Mutating a minibinder against the mitochondrial 10 kDa heat shock protein

The target is the mitochondrial 10 kDa heat shock protein from Bilateria.

Target sequence: IKFLPLFDRVLVERFTAETVTKGGIMLPEKSQGKVLQATVVAVGPGSVTQKGEIHPVSVKVGEKVLLPEYGGTKVILDDKDYFLFRDADILGKYVE

Starting binder sequence: SREEIDRLFEEVYERLEELGRRVGDEEMARELRRVAERGRREGEAAAQRLLRAFNAFAMEIFYSEEDDAEELRRLQEAAERVFDTIMALLRAMQ

A model of the two together, with the target as the first chain:
Amino acid sequence: IKFLPLFDRVLVERFTAETVTKGGIMLPEKSQGKVLQATVVAVGPGSVTQKGEIHPVSVKVGEKVLLPEYGGTKVILDDKDYFLFRDADILGKYVE
Amino acid sequence: SREEIDRLFEEVYERLEELGRRVGDEEMARELRRVAERGRREGEAAAQRLLRAFNAFAMEIFYSEEDDAEELRRLQEAAERVFDTIMALLRAMQ
């Protein structure tokens, strides 16, 4: 990936339906919701404080995160869909 | 809507002009505007190219060392207005 998010933005790649159902659970045909699990693929430097210091984002490349149902903006890189979210809008990250 | 997309393109032009004045690079602002105008008929593909071109420019400006914290904040605010408008444009097309 040759895209670096600006400010406090985080670039993520949503899980596929196949990845979500890998444990043998089939998604209902009527499921209309987006997959809300994603992997962080790039992070911005954070926002600049009033003193000129950088307040870094809360997630790191490679972490798995839970996204809100709404928001985010699709960014197409090398014919693949990625999504850009504000760091503050990411609901949480999964830890091992 | 088409009217919202057209309004957002005009807003992108205005905010690019403001940024160009603040960084002292009005030629850059004109070049990015030409990118936006040339591709306006192409829809989302044009907005994606504009985002990438703007991102490359912003990286050159804002990831270099700057001694004046107040000036850095003002430049970031101007760049954020451009960036947010481009993101709104993409959202309206999606």
């Amino acid at each position: 990936i040759k895209f670096l998010p600006l400010f406090d933005r985080v670039l993520v790649e949503r899980f596929t339906a196949e990845t979500v159902t890998k444990g043998g659970i089939m998604l209902p045909e009527k499921s209309q919701g987006k997959v809300l699990q994603a992997t962080v693929v790039a992070v911005g430097p954070g926002s600049v404080t009033q003193k000129g210091e950088i307040h870094p984002v809360s997630v790191k490349v490679g972490e798995k995160v839970l996204l809100p149902e709404y928001g985010g903006t699709k960014v197409i890189l090398d014919d693949k869909d990625y999504f850009l979210f504000r760091d503050a809008d990411i609901l949480g990250k999964y830890v091992e | 809507s088409r009217e919202e997309i057209d309004r957002l393109f005009e807003e992108v032009y205005e905010r690019l002009e403001e940024l160009g004045r603040r960084v002292g690079d009005e030629e850059m602002a004109r070049e990015l505007r030409r990118v936006a105008e040339r591709g306006r008929r192409e829809g989302e593909a044009a907005a994606q190219r504009l985002l990438r071109a703007f991102n490359a420019f912003a990286m050159e400006i804002f990831y270099s060392e700057e001694d004046d914290a107040e000036e850095l904040r003002r430049l970031q605010e101007a760049a954020e207005r451009v960036f947010d408008t481009i993101m709104a444009l993409l959202r309206a097309m999606q």

Every structure and binding outcome here comes from computational prediction, and none has been checked by experiment.

1. E44A in binder helix 3 and L90F in helix 4 are together predicted to be deleterious. In the starting design, E44 only grazes target K74 and I76, while L90 rests against target T73. The variant cannot be placed on the target with confidence. Phenylalanine may be too bulky beside T73, but the two mutations cannot be judged separately. The starting design remains the incumbent, the best design so far.

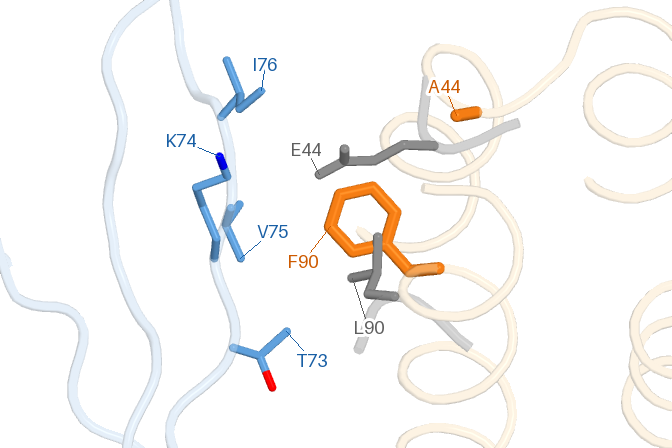
L90F and E44A near target T73, K74, V75 and I76, with old side chains in gray, new ones in orange and target residues in blue. Dashes in these pictures mark polar contacts in a single prediction; some don't hold up in repeat predictions, and the text doesn't count them.

2. A58G and I61V, both in helix 3, are predicted to be neutral and are not kept. Removing the methyl group of A58 leaves little contact with target L6, and position 61 has no lasting target contact with either side chain. Binder F83 also loses target L6, while binder A79 picks up target F7, which may compensate.

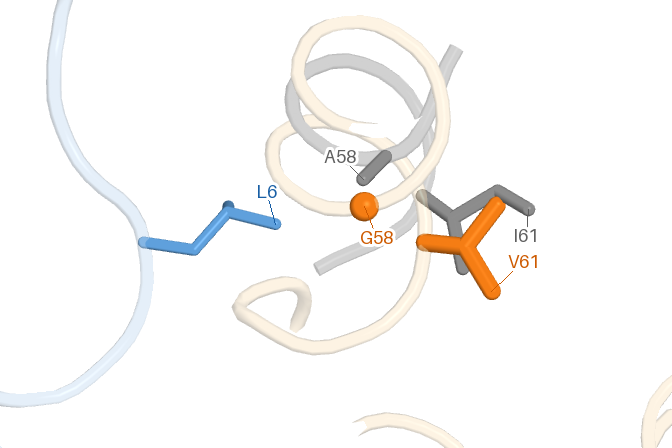
A58G and I61V, shown with target L6.

3. Q94Y, at the binder's C terminus, makes binding less likely, by the model. The glutamine lies against target K74 and hydrogen-bonds to its backbone. With tyrosine no reliable binding pose emerges, perhaps because a rigid ring cannot reproduce that geometry. Q94 stays.

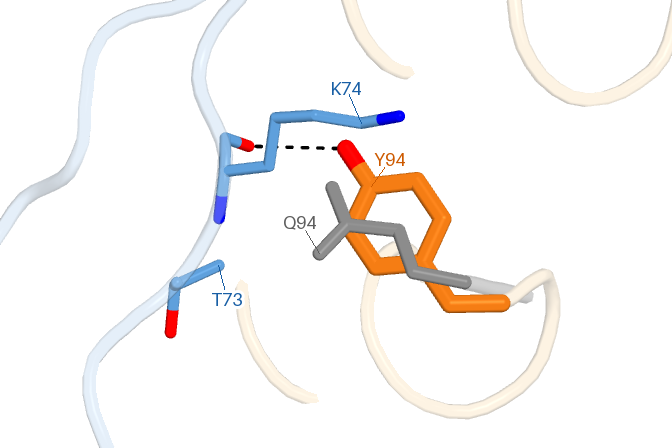
Q94Y beside target T73 and K74.

4. Q76V and E80W in helix 4 are predicted to be deleterious. In the incumbent, Q76 touches target V48 and E80 touches target F7. Those hydrophobic partners might seem to suit greasier side chains, yet the variant's placement is uncertain, so there are no new contacts to show which mutation is responsible.

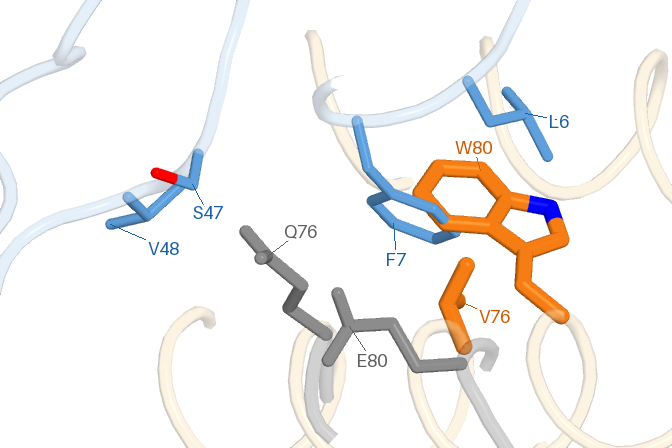
E80W and Q76V overlaid on the incumbent's pose, with target L6, F7, S47 and V48.

5. With A69G and M87E in helix 4, the design is more likely to bind, by the model, and becomes the incumbent. M87 lay against target T73 and L84. The glutamate keeps T73, gives up L84 and forms a salt bridge with target R9, while binder D84 gains one with target R86. Position 69 merely loses a faint contact with target K51 and G52. A better charge match with the arginines is the likely explanation, although this pair alone cannot establish it.

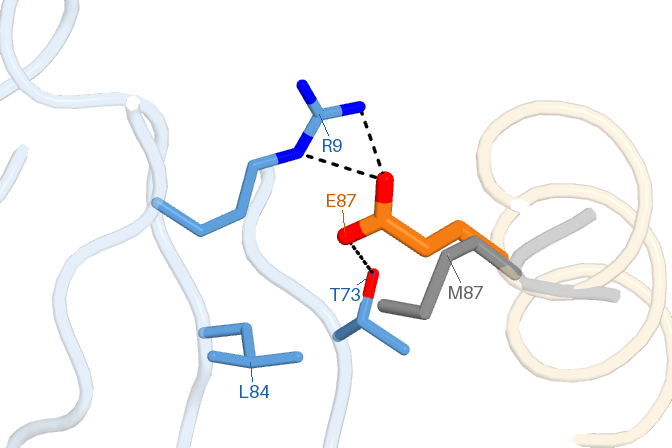
M87E among target R9, T73 and L84.

6. A58I and M59F in helix 3 leave predicted binding about where it was. I58 touches target L6 as the alanine did, and F59 reaches target L6 as well as methionine's partner, L4. Contacts also appear around target S47 and V48, but binder F83 loses its packing against target F7, as does binder R91 against target T73. The gains and losses may cancel, and neither mutation is carried forward.

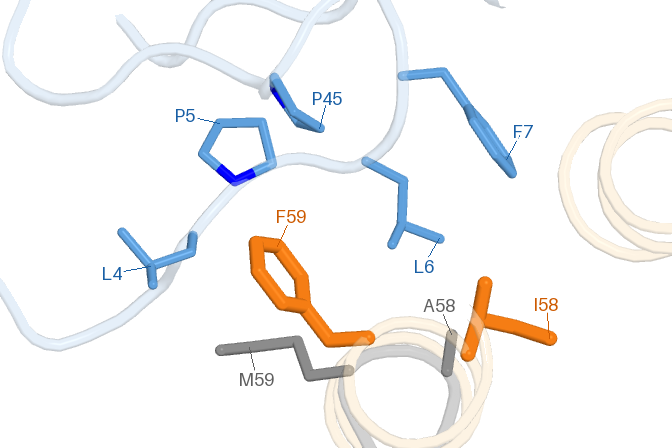
M59F and A58I with target L4, P5, L6, F7 and P45.

7. E80N in helix 4 is predicted to be neutral. In this incumbent, E80 lies against target F7 and forms salt bridges with target R9 and R86, but it also sits near the negative charge of target D8. Asparagine keeps F7 and hydrogen-bonds to R9. Relief from repulsion plausibly offsets the lost salt bridges. E80 is retained.

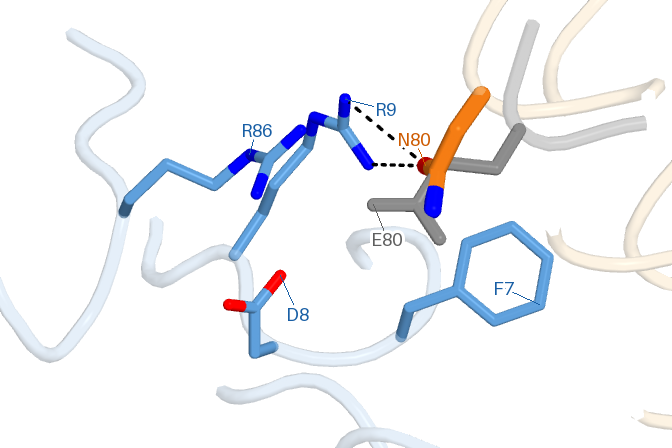
E80N with target F7, D8, R9 and R86.

8. Combining E44G in helix 3 with E80L in helix 4 is predicted to be strongly deleterious, and no dependable pose remains. E44 only brushed target K74, whereas E80 paired with target R9 and R86. Unlike asparagine, leucine offers those arginines no polar partner. Glycine could also weaken helix 3, so either mutation may contribute.

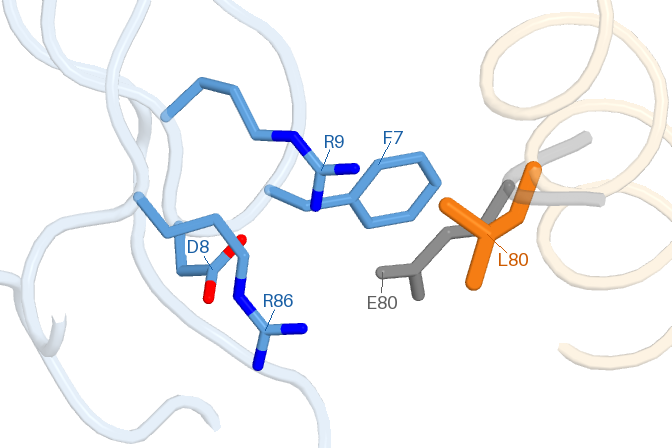
E80L near target F7, D8, R9 and R86.

9. L51A in helix 3 plus L90A in helix 4 makes the design far less likely to bind, by the model. The leucines cover target V75 and T73, respectively, on the same strand. Without them the binder has no well-defined position, suggesting that at least one needs more nonpolar bulk than alanine supplies.

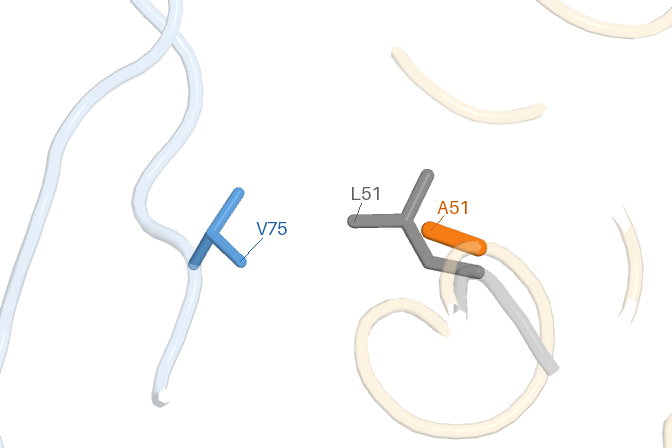
L51A overlaid on the incumbent's pose, beside target V75.

10. The helix 4 pair Q76E and R91Y is predicted to be strongly deleterious. E76 keeps target V48 and adds target F7, but Y91 loses the arginine's hydrogen bond and packing with target T73. Binder Q94 also lets go of target K74. New contacts, from binder E44 to target K74 and binder Y63 to target L4 and P5, do not rescue the variant. A loosened C-terminal end is a plausible cause, though the added charge at 76 may matter too.

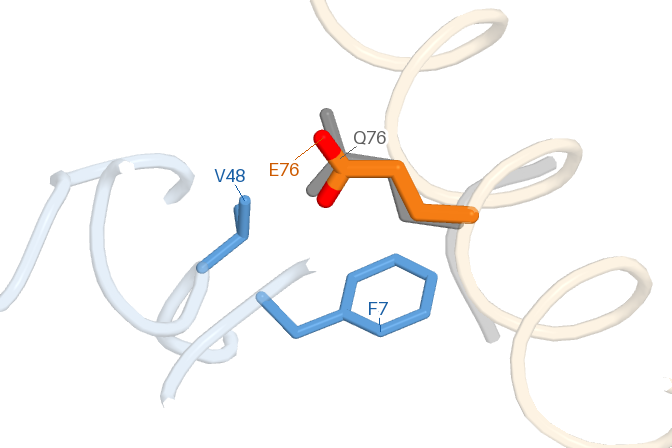
Q76E with target F7 and V48.

11. R91N alone lowers the modelled likelihood of binding. Asparagine still hydrogen-bonds to target T73 but no longer packs against it. That packing also disappears in neutral variants 6 and 7, so its loss is an incomplete explanation. Arginine's reach or charge may matter in ways the contacts do not show.

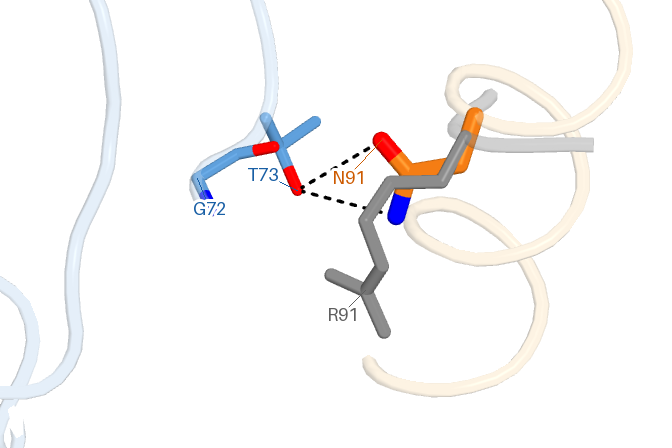
R91N beside target G72 and T73.

12. Y63R in helix 3 is predicted to be neutral and is not adopted. Neither the incumbent's tyrosine nor the new arginine holds a consistent contact with the target, which probably explains why such different chemistry is tolerated.

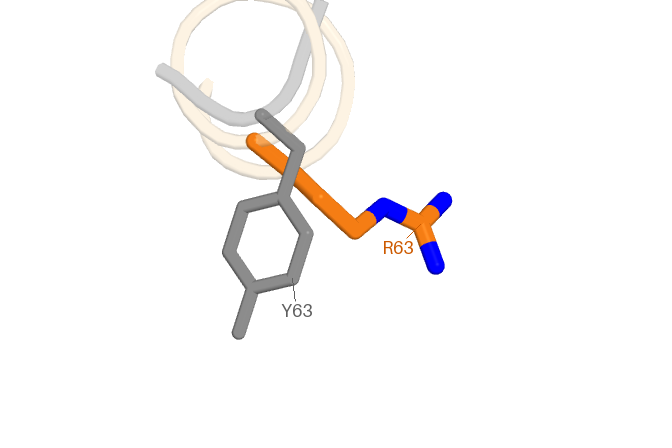
Y63R, with no target residue close enough to be drawn.

13. Q48M in helix 3 is predicted to be deleterious. The glutamine hydrogen-bonds to the backbone of target K74 and I76 and lies against V75 and I76. Methionine keeps only the V75 contact. Nearby, binder L51 loses target V75, and binder R52 loses its hydrogen bond to target I76. An amide can both donate and accept hydrogen bonds along a strand's backbone, so Q48 probably helps align this part of the helix.

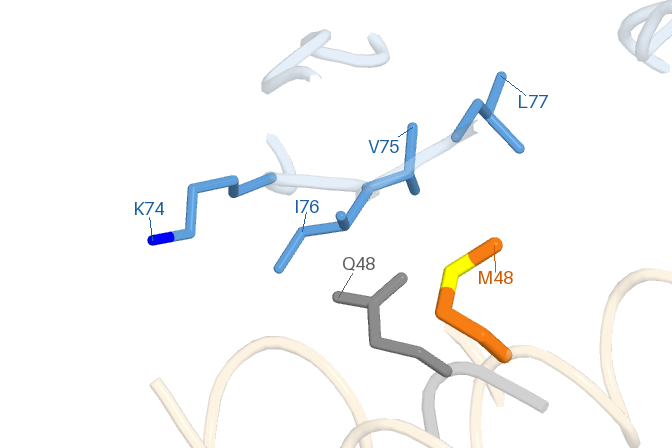
Q48M along target K74, V75, I76 and L77.

14. R91F leaves the binder less likely to bind, by the model. Phenylalanine cannot make the arginine's hydrogen bond to target T73 and finds no stable contact of its own. Binder Q94 also loses its hydrogen bond to target K74. This echoes the tyrosine in variant 10 and suggests that aromatic rings at 91 unsettle the end of helix 4.

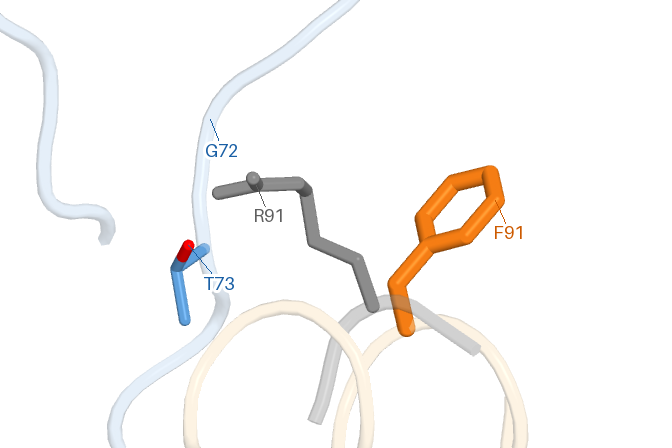
R91F beside target G72 and T73.

15. E87M, which restores the original methionine while keeping G69, is predicted to be deleterious. Packing against target L84 returns, but target R9 loses its salt bridges with binder positions 87 and 80. This isolates one of the mutations from variant 5 and supports a benefit from the glutamate itself. Charge pairing appears to be worth more here than the hydrophobic contact, and E87 stays.

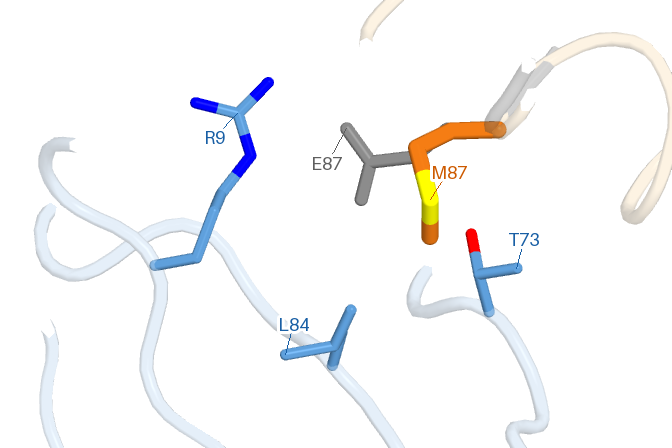
E87M among target R9, T73 and L84.

16. F54L in helix 3 makes binding far less likely, by the model. The incumbent's phenylalanine reaches target L6, and the shorter leucine does not. Binder F83 also loses target F7, although that happens in neutral variants too. The size of the effect suggests that the ring may support the binder's own helix packing as well as covering L6.

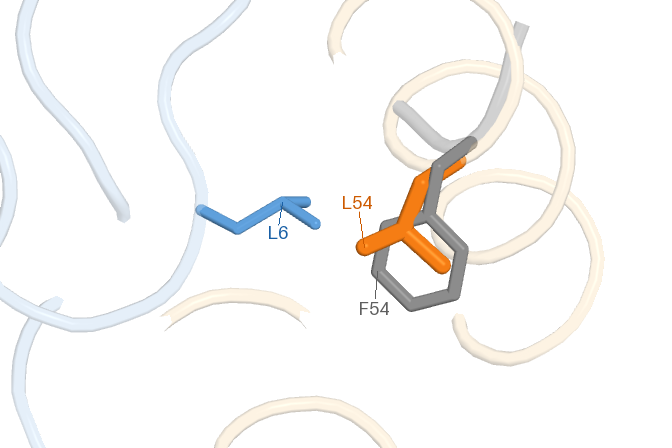
F54L next to target L6.

17. F62Y in helix 3 is predicted to be beneficial, giving a new incumbent. Where phenylalanine touched target F7, tyrosine settles against target L6 and P45, while binder A58 and F83 give up their L6 contacts. The added hydroxyl may favor a ring position near the P45 loop, where backbone groups offer polar partners.

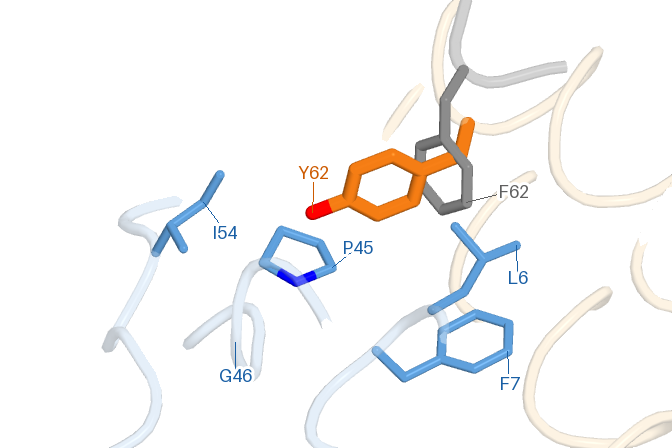
F62Y with target L6, F7, P45, G46 and I54.

18. Q48E in helix 3 and L90M in helix 4 are together predicted to be strongly deleterious. The incumbent's contacts from these positions, spanning target T73 to I76, give way to an uncertain pose. Glutamate has glutamine's shape but, when charged, cannot donate a hydrogen bond to a backbone carbonyl. That would fit variant 13, although a contribution from L90M cannot be excluded.

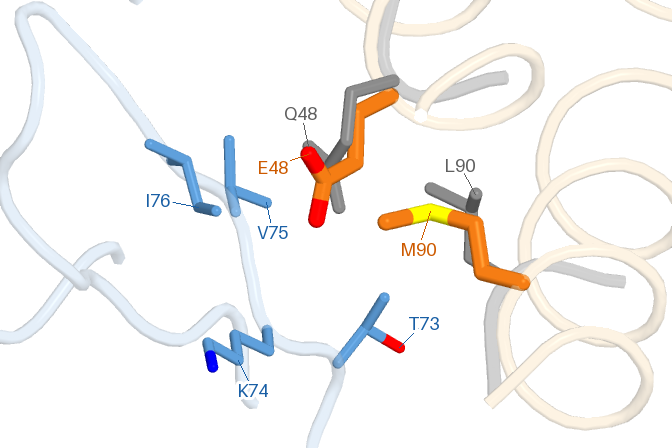
Q48E and L90M along target T73, K74, V75 and I76.

19. G39A in helix 2 and F83L in helix 4 make the design more likely to bind, by the model, and both are kept. Position 39 has no lasting target contact before or after. L83 retains target F7 and R9 but loses L84. Binder Y63 gains target P45, while binder R52, R73 and E87 lose packing against target L77, V48 and T73, respectively. These contacts do not clearly explain the gain. Alanine may stabilize helix 2, or leucine may fit the interface more easily.

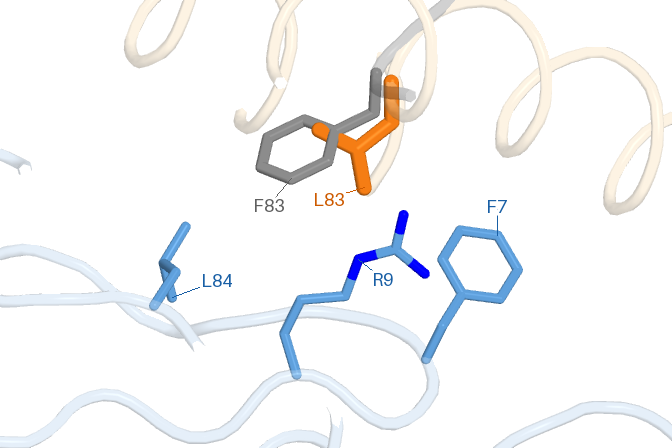
F83L with target F7, R9 and L84.

The best design overall is variant 19, which carries G39A, F62Y, A69G, F83L and M87E. By the model, it is far more likely to bind than the starting design, and its interface is predicted with confidence.

Final binder sequence: SREEIDRLFEEVYERLEELGRRVGDEEMARELRRVAERARREGEAAAQRLLRAFNAFAMEIYYSEEDDGEELRRLQEAAERVLDTIEALLRAMQ

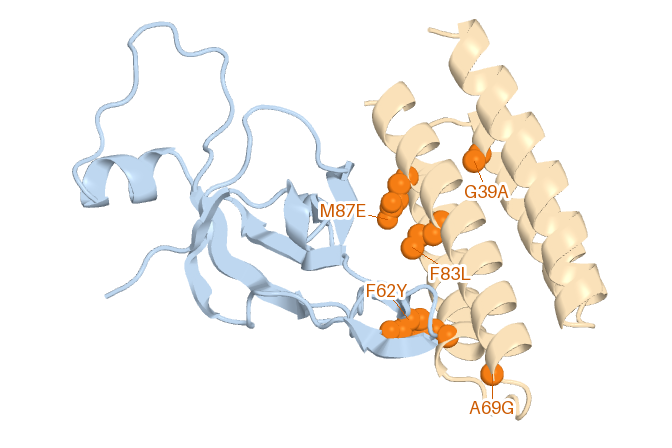
The final complex, with the target in pale blue, the binder in pale orange and side chains that differ from the start as orange spheres.

The predictions favor a binder whose helices 3 and 4 meet three kinds of target surface. Along the target strand from T73 to I76, they favor hydrogen bonding backed by aliphatic packing. Binder Q48, R52 and Q94 bond to the backbone, R91 bonds to T73, and L51 and L90 cover V75 and T73. Single mutations support glutamine at 48 and 94 and arginine at 91, while the evidence for the leucines comes only from paired mutations.

Over the target's hydrophobic stretch of F3, L4, L6 and F7, the predictions favor aromatic residues at binder positions 54 and 62, with N55, M59 and L83 adding contacts. F54 matters even though it has no consistent target contact in the final complex. Y62 there touches target L6, F7, P45, V48 and I54 and hydrogen-bonds to the backbone of G46. Opposite target R9 and R86, the favored surface is acidic and is formed by binder E80, D84 and E87. Glutamate is preferred to methionine at 87, while asparagine does about as well as glutamate at 80, near target D8.

The predictions argue against removing the amide at binder position 48, shrinking F54 to leucine, shortening R91 to asparagine, or placing aromatic rings at 91 or 94. Hydrophobic residues at 80 also look risky, though they appear only alongside other mutations. Extra bulk at 58 and 59 brings no predicted gain.